Swaps in an antibody Fv against acyl carrier protein

Target, acyl carrier protein: MERAEIISQILAILEDVAEVSPEDVNENSVLMDDLDLSSMEILTIVADLEETFGLRIPEKELRNFVTIGDLVDYLAANAG

Starting Fv, numbered sequentially along each chain: VH: QVQLQQSGAELVKPGASVKLSCKASGYTITGDTVYWVKQRPGQGLEWIGEIRTYSGKTNFNEKFKSKATLTVDKSSSTAYMQLSSLTSEDSAVYYCTRIPARGYWGQGTLVTVSA VL: DIQMTQSPASLSVSVGETVTITCRASENVDRFLAWYQQKQGKSPQLLVYAASRLVDGVPSRFSGSGSGTQYSLKINSLQSEDFGSYYCQHYKDKPLTFGGGTKLEIK

Computed backbone of the complex, before any changes:
Amino acid sequence: MERAEIISQILAILEDVAEVSPEDVNENSVLMDDLDLSSMEILTIVADLEETFGLRIPEKELRNFVTIGDLVDYLAANAG
Amino acid sequence: QVQLQQSGAELVKPGASVKLSCKASGYTITGDTVYWVKQRPGQGLEWIGEIRTYSGKTNFNEKFKSKATLTVDKSSSTAYMQLSSLTSEDSAVYYCTRIPARGYWGQGTLVTVSA
Amino acid sequence: DIQMTQSPASLSVSVGETVTITCRASENVDRFLAWYQQKQGKSPQLLVYAASRLVDGVPSRFSGSGSGTQYSLKINSLQSEDFGSYYCQHYKDKPLTFGGGTKLEIK
Repeated sequence: MERAEIISQILAILEDVAEVSPEDVNENSVLMDDLDLSSMEILTIVADLEETFGLRIPEKELRNFVTIGDLVDYLAANAG
Repeated sequence: QVQLQQSGAELVKPGASVKLSCKASGYTITGDTVYWVKQRPGQGLEWIGEIRTYSGKTNFNEKFKSKATLTVDKSSSTAYMQLSSLTSEDSAVYYCTRIPARGYWGQGTLVTVSA
Repeated sequence: DIQMTQSPASLSVSVGETVTITCRASENVDRFLAWYQQKQGKSPQLLVYAASRLVDGVPSRFSGSGSGTQYSLKINSLQSEDFGSYYCQHYKDKPLTFGGGTKLEIK
């Protein structure tokens, strides 16, 4: 899947969950501090991503998701 | 294995302050949130507040905003909660929990406020 | 603040039975809802997040469901290790609030 398409899917989920304008967000955006997401909200977003991309993200990987770029990198490597 | 080790039980007098600690071990984490929860004997759970380990930003339950101060020392992976102006209402077990993974909980710290 | 009303407050059941615990939010929490288990003398542990997602390692006899303001935790074929207290919690908005708890006792 193209990186741009992955970003688009992540932004759609974020807009629904966090009321974040897509134009204010990039790969360097920090999930907690820039997007004001709690750890529980991030878990919920990850669950939405698993459903969207048809995969299960191992618990050990969740601790590595600090920025949007971290999510994109993981999905690009694992979702096909 | 991830562990949250909380500081030992405290017996304190009314009006005093106490500083509780919550040390993470078993992994290095960047960008998580430490939550603090109060449980009085035989009662349910109350969310006190949270601190974000990257920025130090805090959010509090209004009930605890003047009672609790939250800090973090990133170099030691330790979060702290200071409770001030203690009264008998503050006698409880205090838990820390760190999420991004599995919602790990500390073992709890008993605080007893007695004259 | 969003209030969580949890029922029942206590329940006595036998091993093998199916139980359902409910939680009502005073406002829409839009599946930002967690369930915790607290065994006697232990700290709480997360069972369910996002209303229906089981934490890795939680037995499949547990299931969460619901949307909007109405949520449930179901335990199929109750086991002896399942007794203890259960709490719902929303994380839609601050402050985070817990339900009053359900004490699950073995009959």

All structures and outcomes here are computed predictions, untested by experiment.

1. The first variant is VH Y54H/VL R53I/VL Y91R. VH Tyr54 grazes the target's Asp33 (residues without VH or VL are the target's throughout). VL Arg53 holds Ala47 and pairs with Glu50, while VL Tyr91 lies against Met40 and Glu41 and hydrogen-bonds to Thr44. Relative to the starting reference, the set is likely very detrimental to binding. The variant cannot be placed reliably, so the cause is unclear.

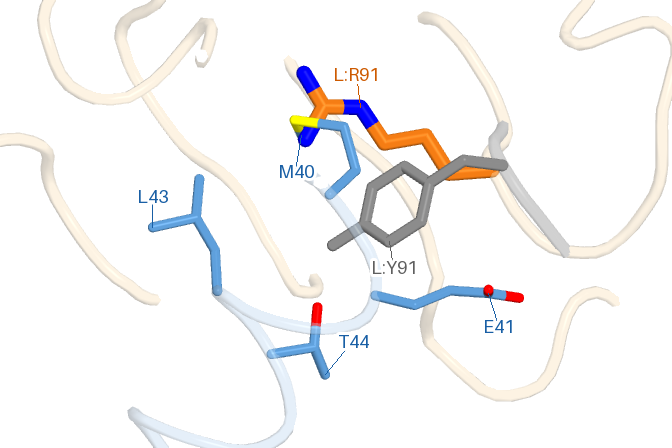
VL Y91R overlaid on the reference pose near Met40, Glu41 and Thr44, with the old side chain gray, the new orange and target residues blue. Only one of the repeated predictions is pictured each time, with dashes for its possible hydrogen bonds; the text counts only contacts that most of the models share.

2. VL F32L replaces a CDR-L1 ring touching Val17, Glu41 and Thr44. The predicted binding outcome against the reference is a gain, and this variant takes its place. Leucine keeps Val17 and Thr44, while VH Thr33 and VH Arg52 now reach Met32. The smaller hydrophobic side chain may let the Fv settle closer.

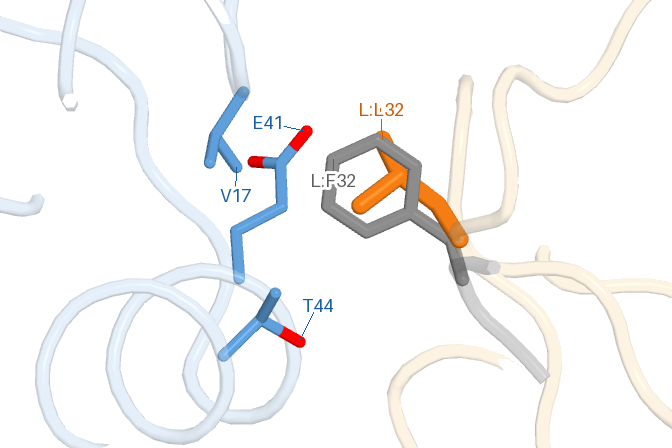
VL F32L with Val17, Glu41 and Thr44.

3. VL D56N neutralizes a CDR-L2 aspartate salt-bridged to Arg56. With this swap, binding would probably be compromised, so the reference stays. Asparagine still hydrogen-bonds to Arg56, but the charge pairing seems to matter more than the contacts gained elsewhere.

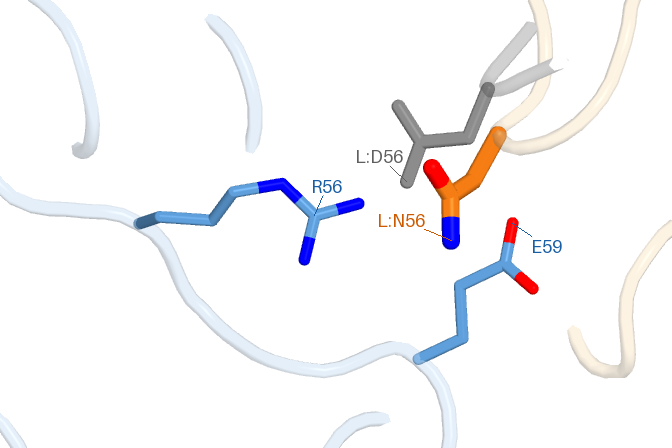
VL D56N with Arg56 and Glu59.

4. In VH Y35H/VL R31Y/VL Y91R, VH Tyr35 starts against Ser39, VL Arg31 skims Asp16, and VL Tyr91 covers Met40, Glu41 and Thr44. These swaps are likely far worse for binding than the reference. Again no dependable pose emerges. VL Y91R is shared with variant 1, suggesting that a long cation fits poorly beside Met40, though it is never tested alone.

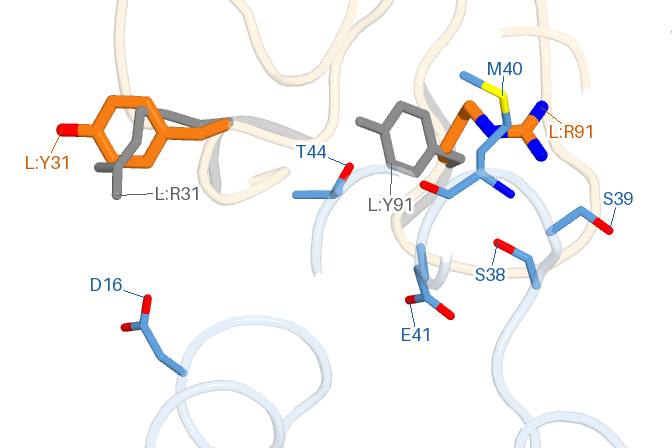
VL Y91R/VL R31Y overlaid on the reference pose near Asp16, Met40, Glu41 and Thr44.

5. Next is VH G31A/VH I99L/VL R53G. VH Gly31 brushes Met32 and Val66, VH Ile99 rests on Ser39 and Met40, and VL Arg53 grips Ala47 and Glu50. The computed binding outcome is a large loss against the reference. VH Ala31 meets Val66, but neither VH Leu99 nor VL Gly53 keeps a stable contact. Losing the arginine's salt bridge and backbone hydrogen bond plausibly contributes.

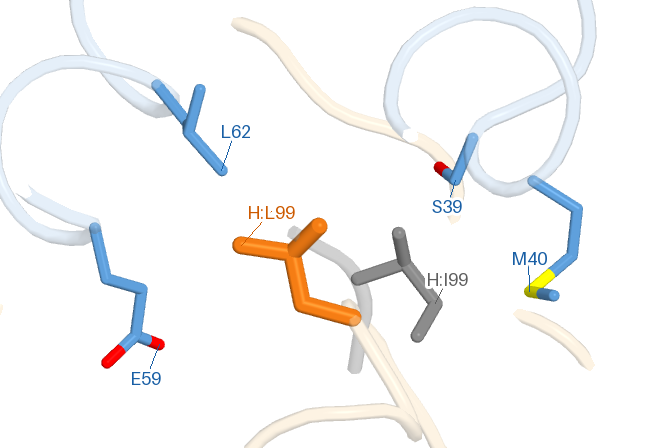
VH I99L with Ser39, Met40, Glu59 and Leu62.

6. In VH A101P/VL D30N/VL Y91G, VH Ala101 lightly touches Glu59, VL Asp30 has no lasting partner, and VL Tyr91 spans Met40, Glu41 and Thr44. Binding would probably be improved, and all three carry forward. VL Asn30 hydrogen-bonds to the backbone of Asp16 and Val17, VL Gly91 makes only glancing contact, and VH Pro101 none that persists. VH Tyr104 picks up Glu59. Replacing a negative charge with a hydrogen-bond donor may suit this acidic patch, and the tyrosine at VL 91 appears dispensable.

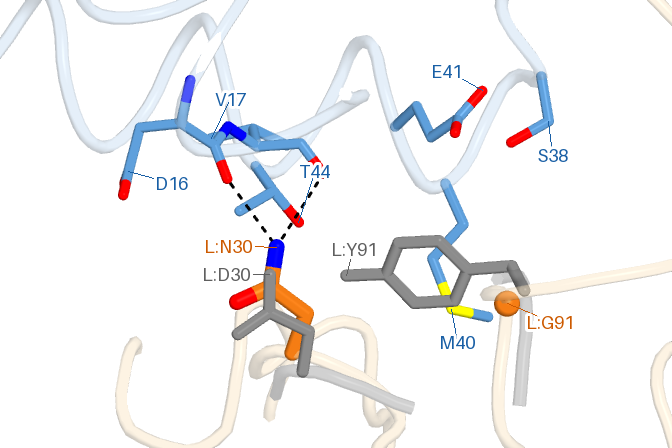
VL Y91G/VL D30N with Asp16, Val17, Met40, Glu41 and Thr44.

7. VL L33F enlarges a CDR-L1 residue at the fringe of Met40. It is likely neutral for binding, and the reference stands. Phenylalanine remains just as peripheral, which may explain the indifference, although VL Lys92 gains a salt bridge to Glu19.

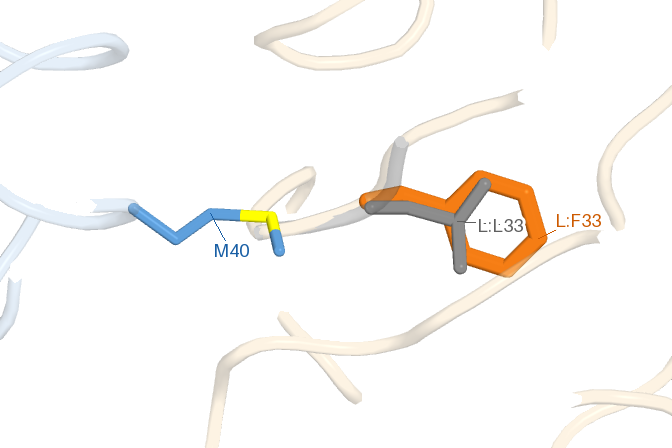
VL L33F beside Met40.

8. The next variant is VH Y35H/VL L32F/VL Y49H. VH Tyr35 hydrogen-bonds to the Ser39 backbone, VL Leu32 contacts Met40, Glu41 and Thr44, and framework VL Tyr49 leans on Leu43. The predicted binding outcome is a large loss against the reference. VH His35 hardly reaches Ser39, VL His49 retains Leu43, and VL Phe32 trades Met40 for Val17. VL Asn30 and VL Arg31 both release Asp16. Histidine may be too short for the Ser39 bond, and the restored phenylalanine may displace its loop.

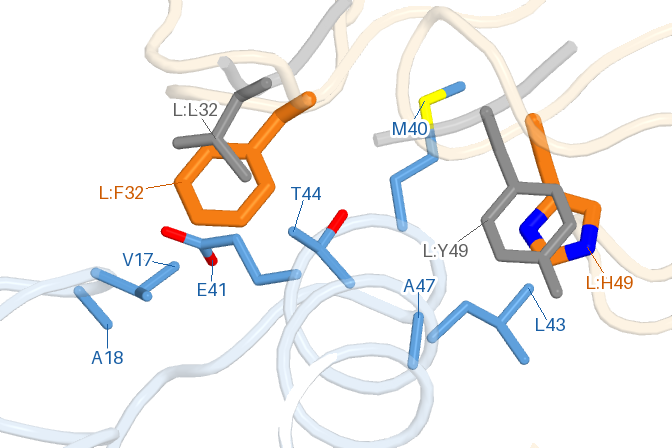
VL L32F/VL Y49H with Val17, Met40, Glu41, Leu43 and Thr44.

9. In VH G26R/VH Y35F/VL R53G, VH Gly26 grazes Arg63, VH Tyr35 bonds to Ser39, and VL Arg53 engages Ala47 and, in this reference, Glu51. Binding would probably be severely compromised, so none is kept. All three new residues lack persistent contacts. Phenylalanine has no hydroxyl for Ser39 and glycine no charge for the glutamate, so two polar anchors vanish together, a plausible cause.

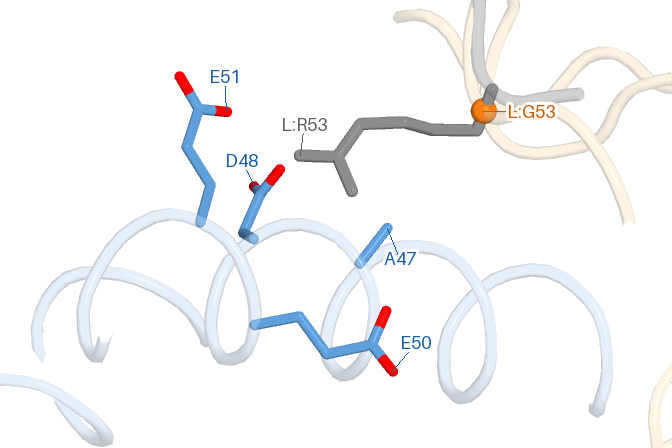
VL R53G with Ala47, Asp48, Glu50 and Glu51.

10. VH Y27E/VL R31K/VL H90L alters VH Tyr27, which lies against Arg63, VL Arg31, which bridges Asp16 and Asp48, and VL His90, which skims Met40. The set is likely detrimental to binding relative to the reference. VH Glu27 adds a salt bridge to Arg63 and VL Leu90 stays marginal, but VL Lys31 holds neither aspartate. Arginine's longer reach and forked tip may offer something that charge alone cannot.

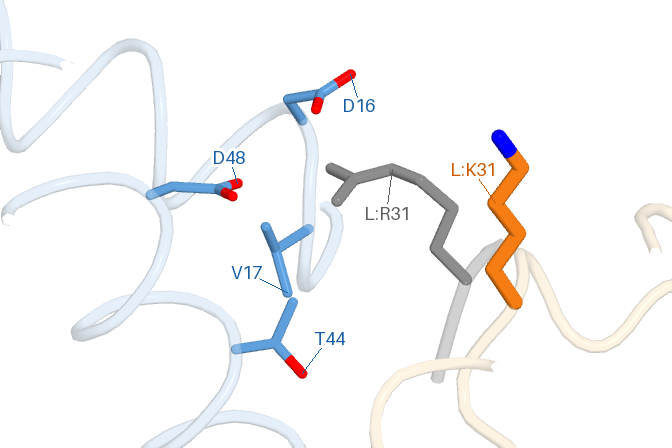
VL R31K with Asp16, Val17, Thr44 and Asp48.

11. In VH G31H/VH T33S/VH R102N, VH Gly31 brushes Met32, VH Thr33 brushes Met32 and Ser39, and VH Arg102 sits near the like-charged Arg56. The computed binding outcome is a gain, giving a new reference. VH His31 settles against Val66, VH Ser33 keeps the same light contacts, and VH Asn102 just reaches Glu59. Relieved repulsion and added packing could both contribute.

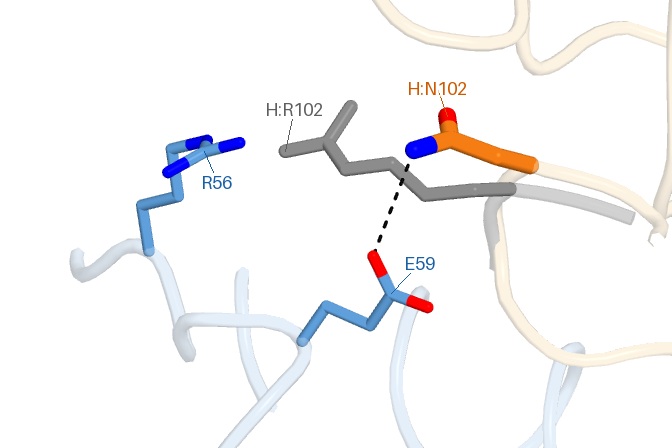
VH R102N with Arg56 and Glu59.

12. VH I99L/VH P100L/VL L96M changes both CDR3 loops. VH Ile99 contacts Leu43, VH Pro100 only skims Leu43 and Glu59, and VL Leu96 has no regular partner. Binding would probably be improved, and this becomes the reference. VH Leu99 covers Ser39 and Met40, VH Leu100 covers Ser39, Ile42 and Leu43, and VL Met96 reaches Met40. Flexible nonpolar side chains appear to fill this hydrophobic helix face better. VH I99L also appears in variant 5, so its value may depend on its neighbors.

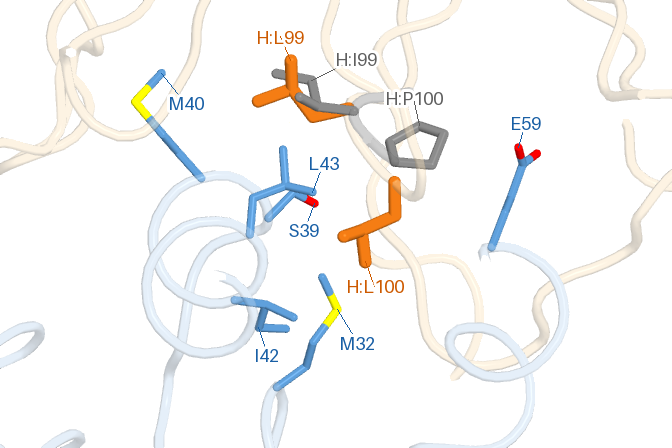
VH P100L/VH I99L with Ser39, Met40, Ile42 and Leu43.

13. In VH H31Y/VL V29I/VL P95T, VH His31 touches Val66, while VL Val29 and VL Pro95 make no sustained contact. The set is likely neutral for binding and is not adopted. Both VL positions stay unengaged. VH Tyr31 adds Val30 and Asp33, perhaps offset by the loss of bonds from VH Tyr35 to Ser39 and from VH Arg52 and VH Ser55 to Asp33.

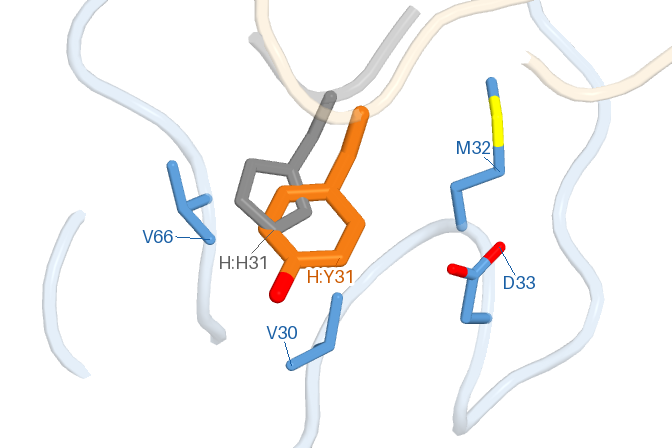
VH H31Y with Val30, Met32, Asp33 and Val66.

14. Next comes VH K57R/VH L100F/VL A50P. VH Lys57 has no consistent partner, VH Leu100 lies over Ser39, Ile42 and Leu43, and VL Ala50 meets Thr44. The predicted binding outcome is a loss against the reference. VH Arg57 pairs with Asp36, VL Pro50 adds Ala47, and VH Phe100 trades Ser39 for Leu62. However, VH Leu99 also leaves Ser39 and VH Arg52 releases Asp33. The ring or the proline may disturb the fit, but the contacts do not settle it.

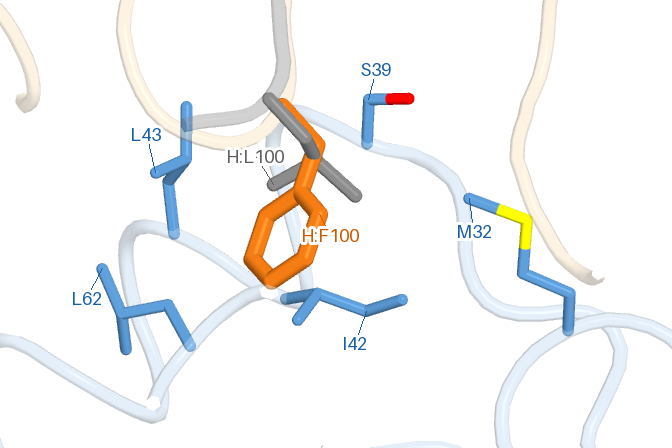
VH L100F with Ser39, Ile42, Leu43 and Leu62.

15. In VH S55R/VL N30Y/VL R31N, VH Ser55 hydrogen-bonds to Asp33, VL Asn30 to the Asp16 and Val17 backbone, and VL Arg31 pairs with Asp16 and Asp48. Binding would probably be heavily compromised relative to the reference. VH Arg55 gains a salt bridge to Asp34, but VL Tyr30 only grazes Glu19 and VL Asn31 only Thr44. One new ion pair seemingly cannot replace the CDR-L1 polar network.

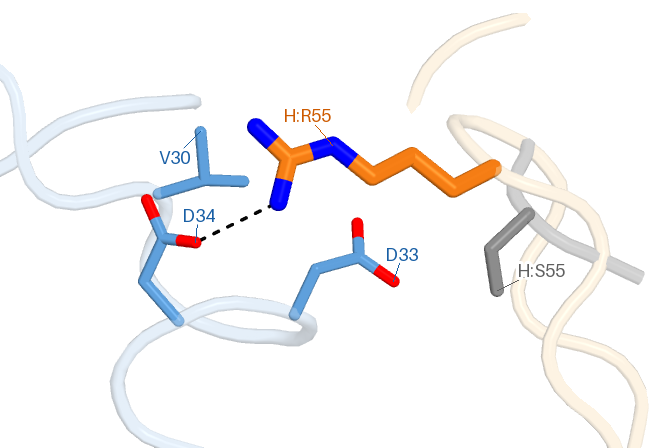
VH S55R with Val30, Asp33 and Asp34.

The best design is variant 12, predicted to bind far better than the start, with a confidently modelled interface. It carries VH G31H/T33S/I99L/P100L/A101P/R102N and VL D30N/F32L/Y91G/L96M.

Final sequence: VH: QVQLQQSGAELVKPGASVKLSCKASGYTITHDSVYWVKQRPGQGLEWIGEIRTYSGKTNFNEKFKSKATLTVDKSSSTAYMQLSSLTSEDSAVYYCTRLLPNGYWGQGTLVTVSA VL: DIQMTQSPASLSVSVGETVTITCRASENVNRLLAWYQQKQGKSPQLLVYAASRLVDGVPSRFSGSGSGTQYSLKINSLQSEDFGSYYCQHGKDKPMTFGGGTKLEIK

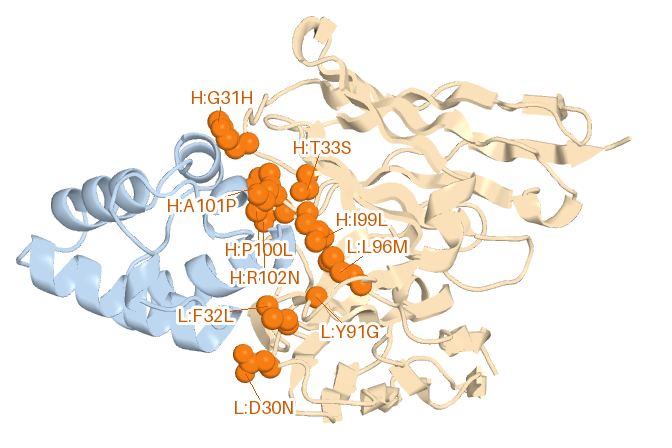
The final complex, with the target pale blue, the binder pale orange and side chains differing from the start as orange spheres.

The predictions favor a nonpolar center over the target's Ser39 to Thr44: leucines at VH 99, VH 100 and VL 32, methionine at VL 96 and tyrosine at VL 49, with glycine accommodated at VL 91. VH Tyr35 supplies a hydrogen bond to the Ser39 backbone.

Around this center they favor matched polar groups. VL Arg31 serves Asp16 and Asp48, VL Arg53 serves Ala47 and Glu50, and VH Arg52 serves Asp33 and Asp36. Neutral VL Asn30 suits the Asp16 and Val17 backbone. The target's Arg56 appears to prefer an acid at VL 56 and no positive charge at VH 102.

The predictions disfavor phenylalanine at VL 32 and neutralizing VL Asp56, both tested alone. Less certainly, since these swaps come only in combinations, they argue against replacing VH Tyr35, VL Arg31 or VL Arg53, and against arginine at VL 91 or phenylalanine at VH 100.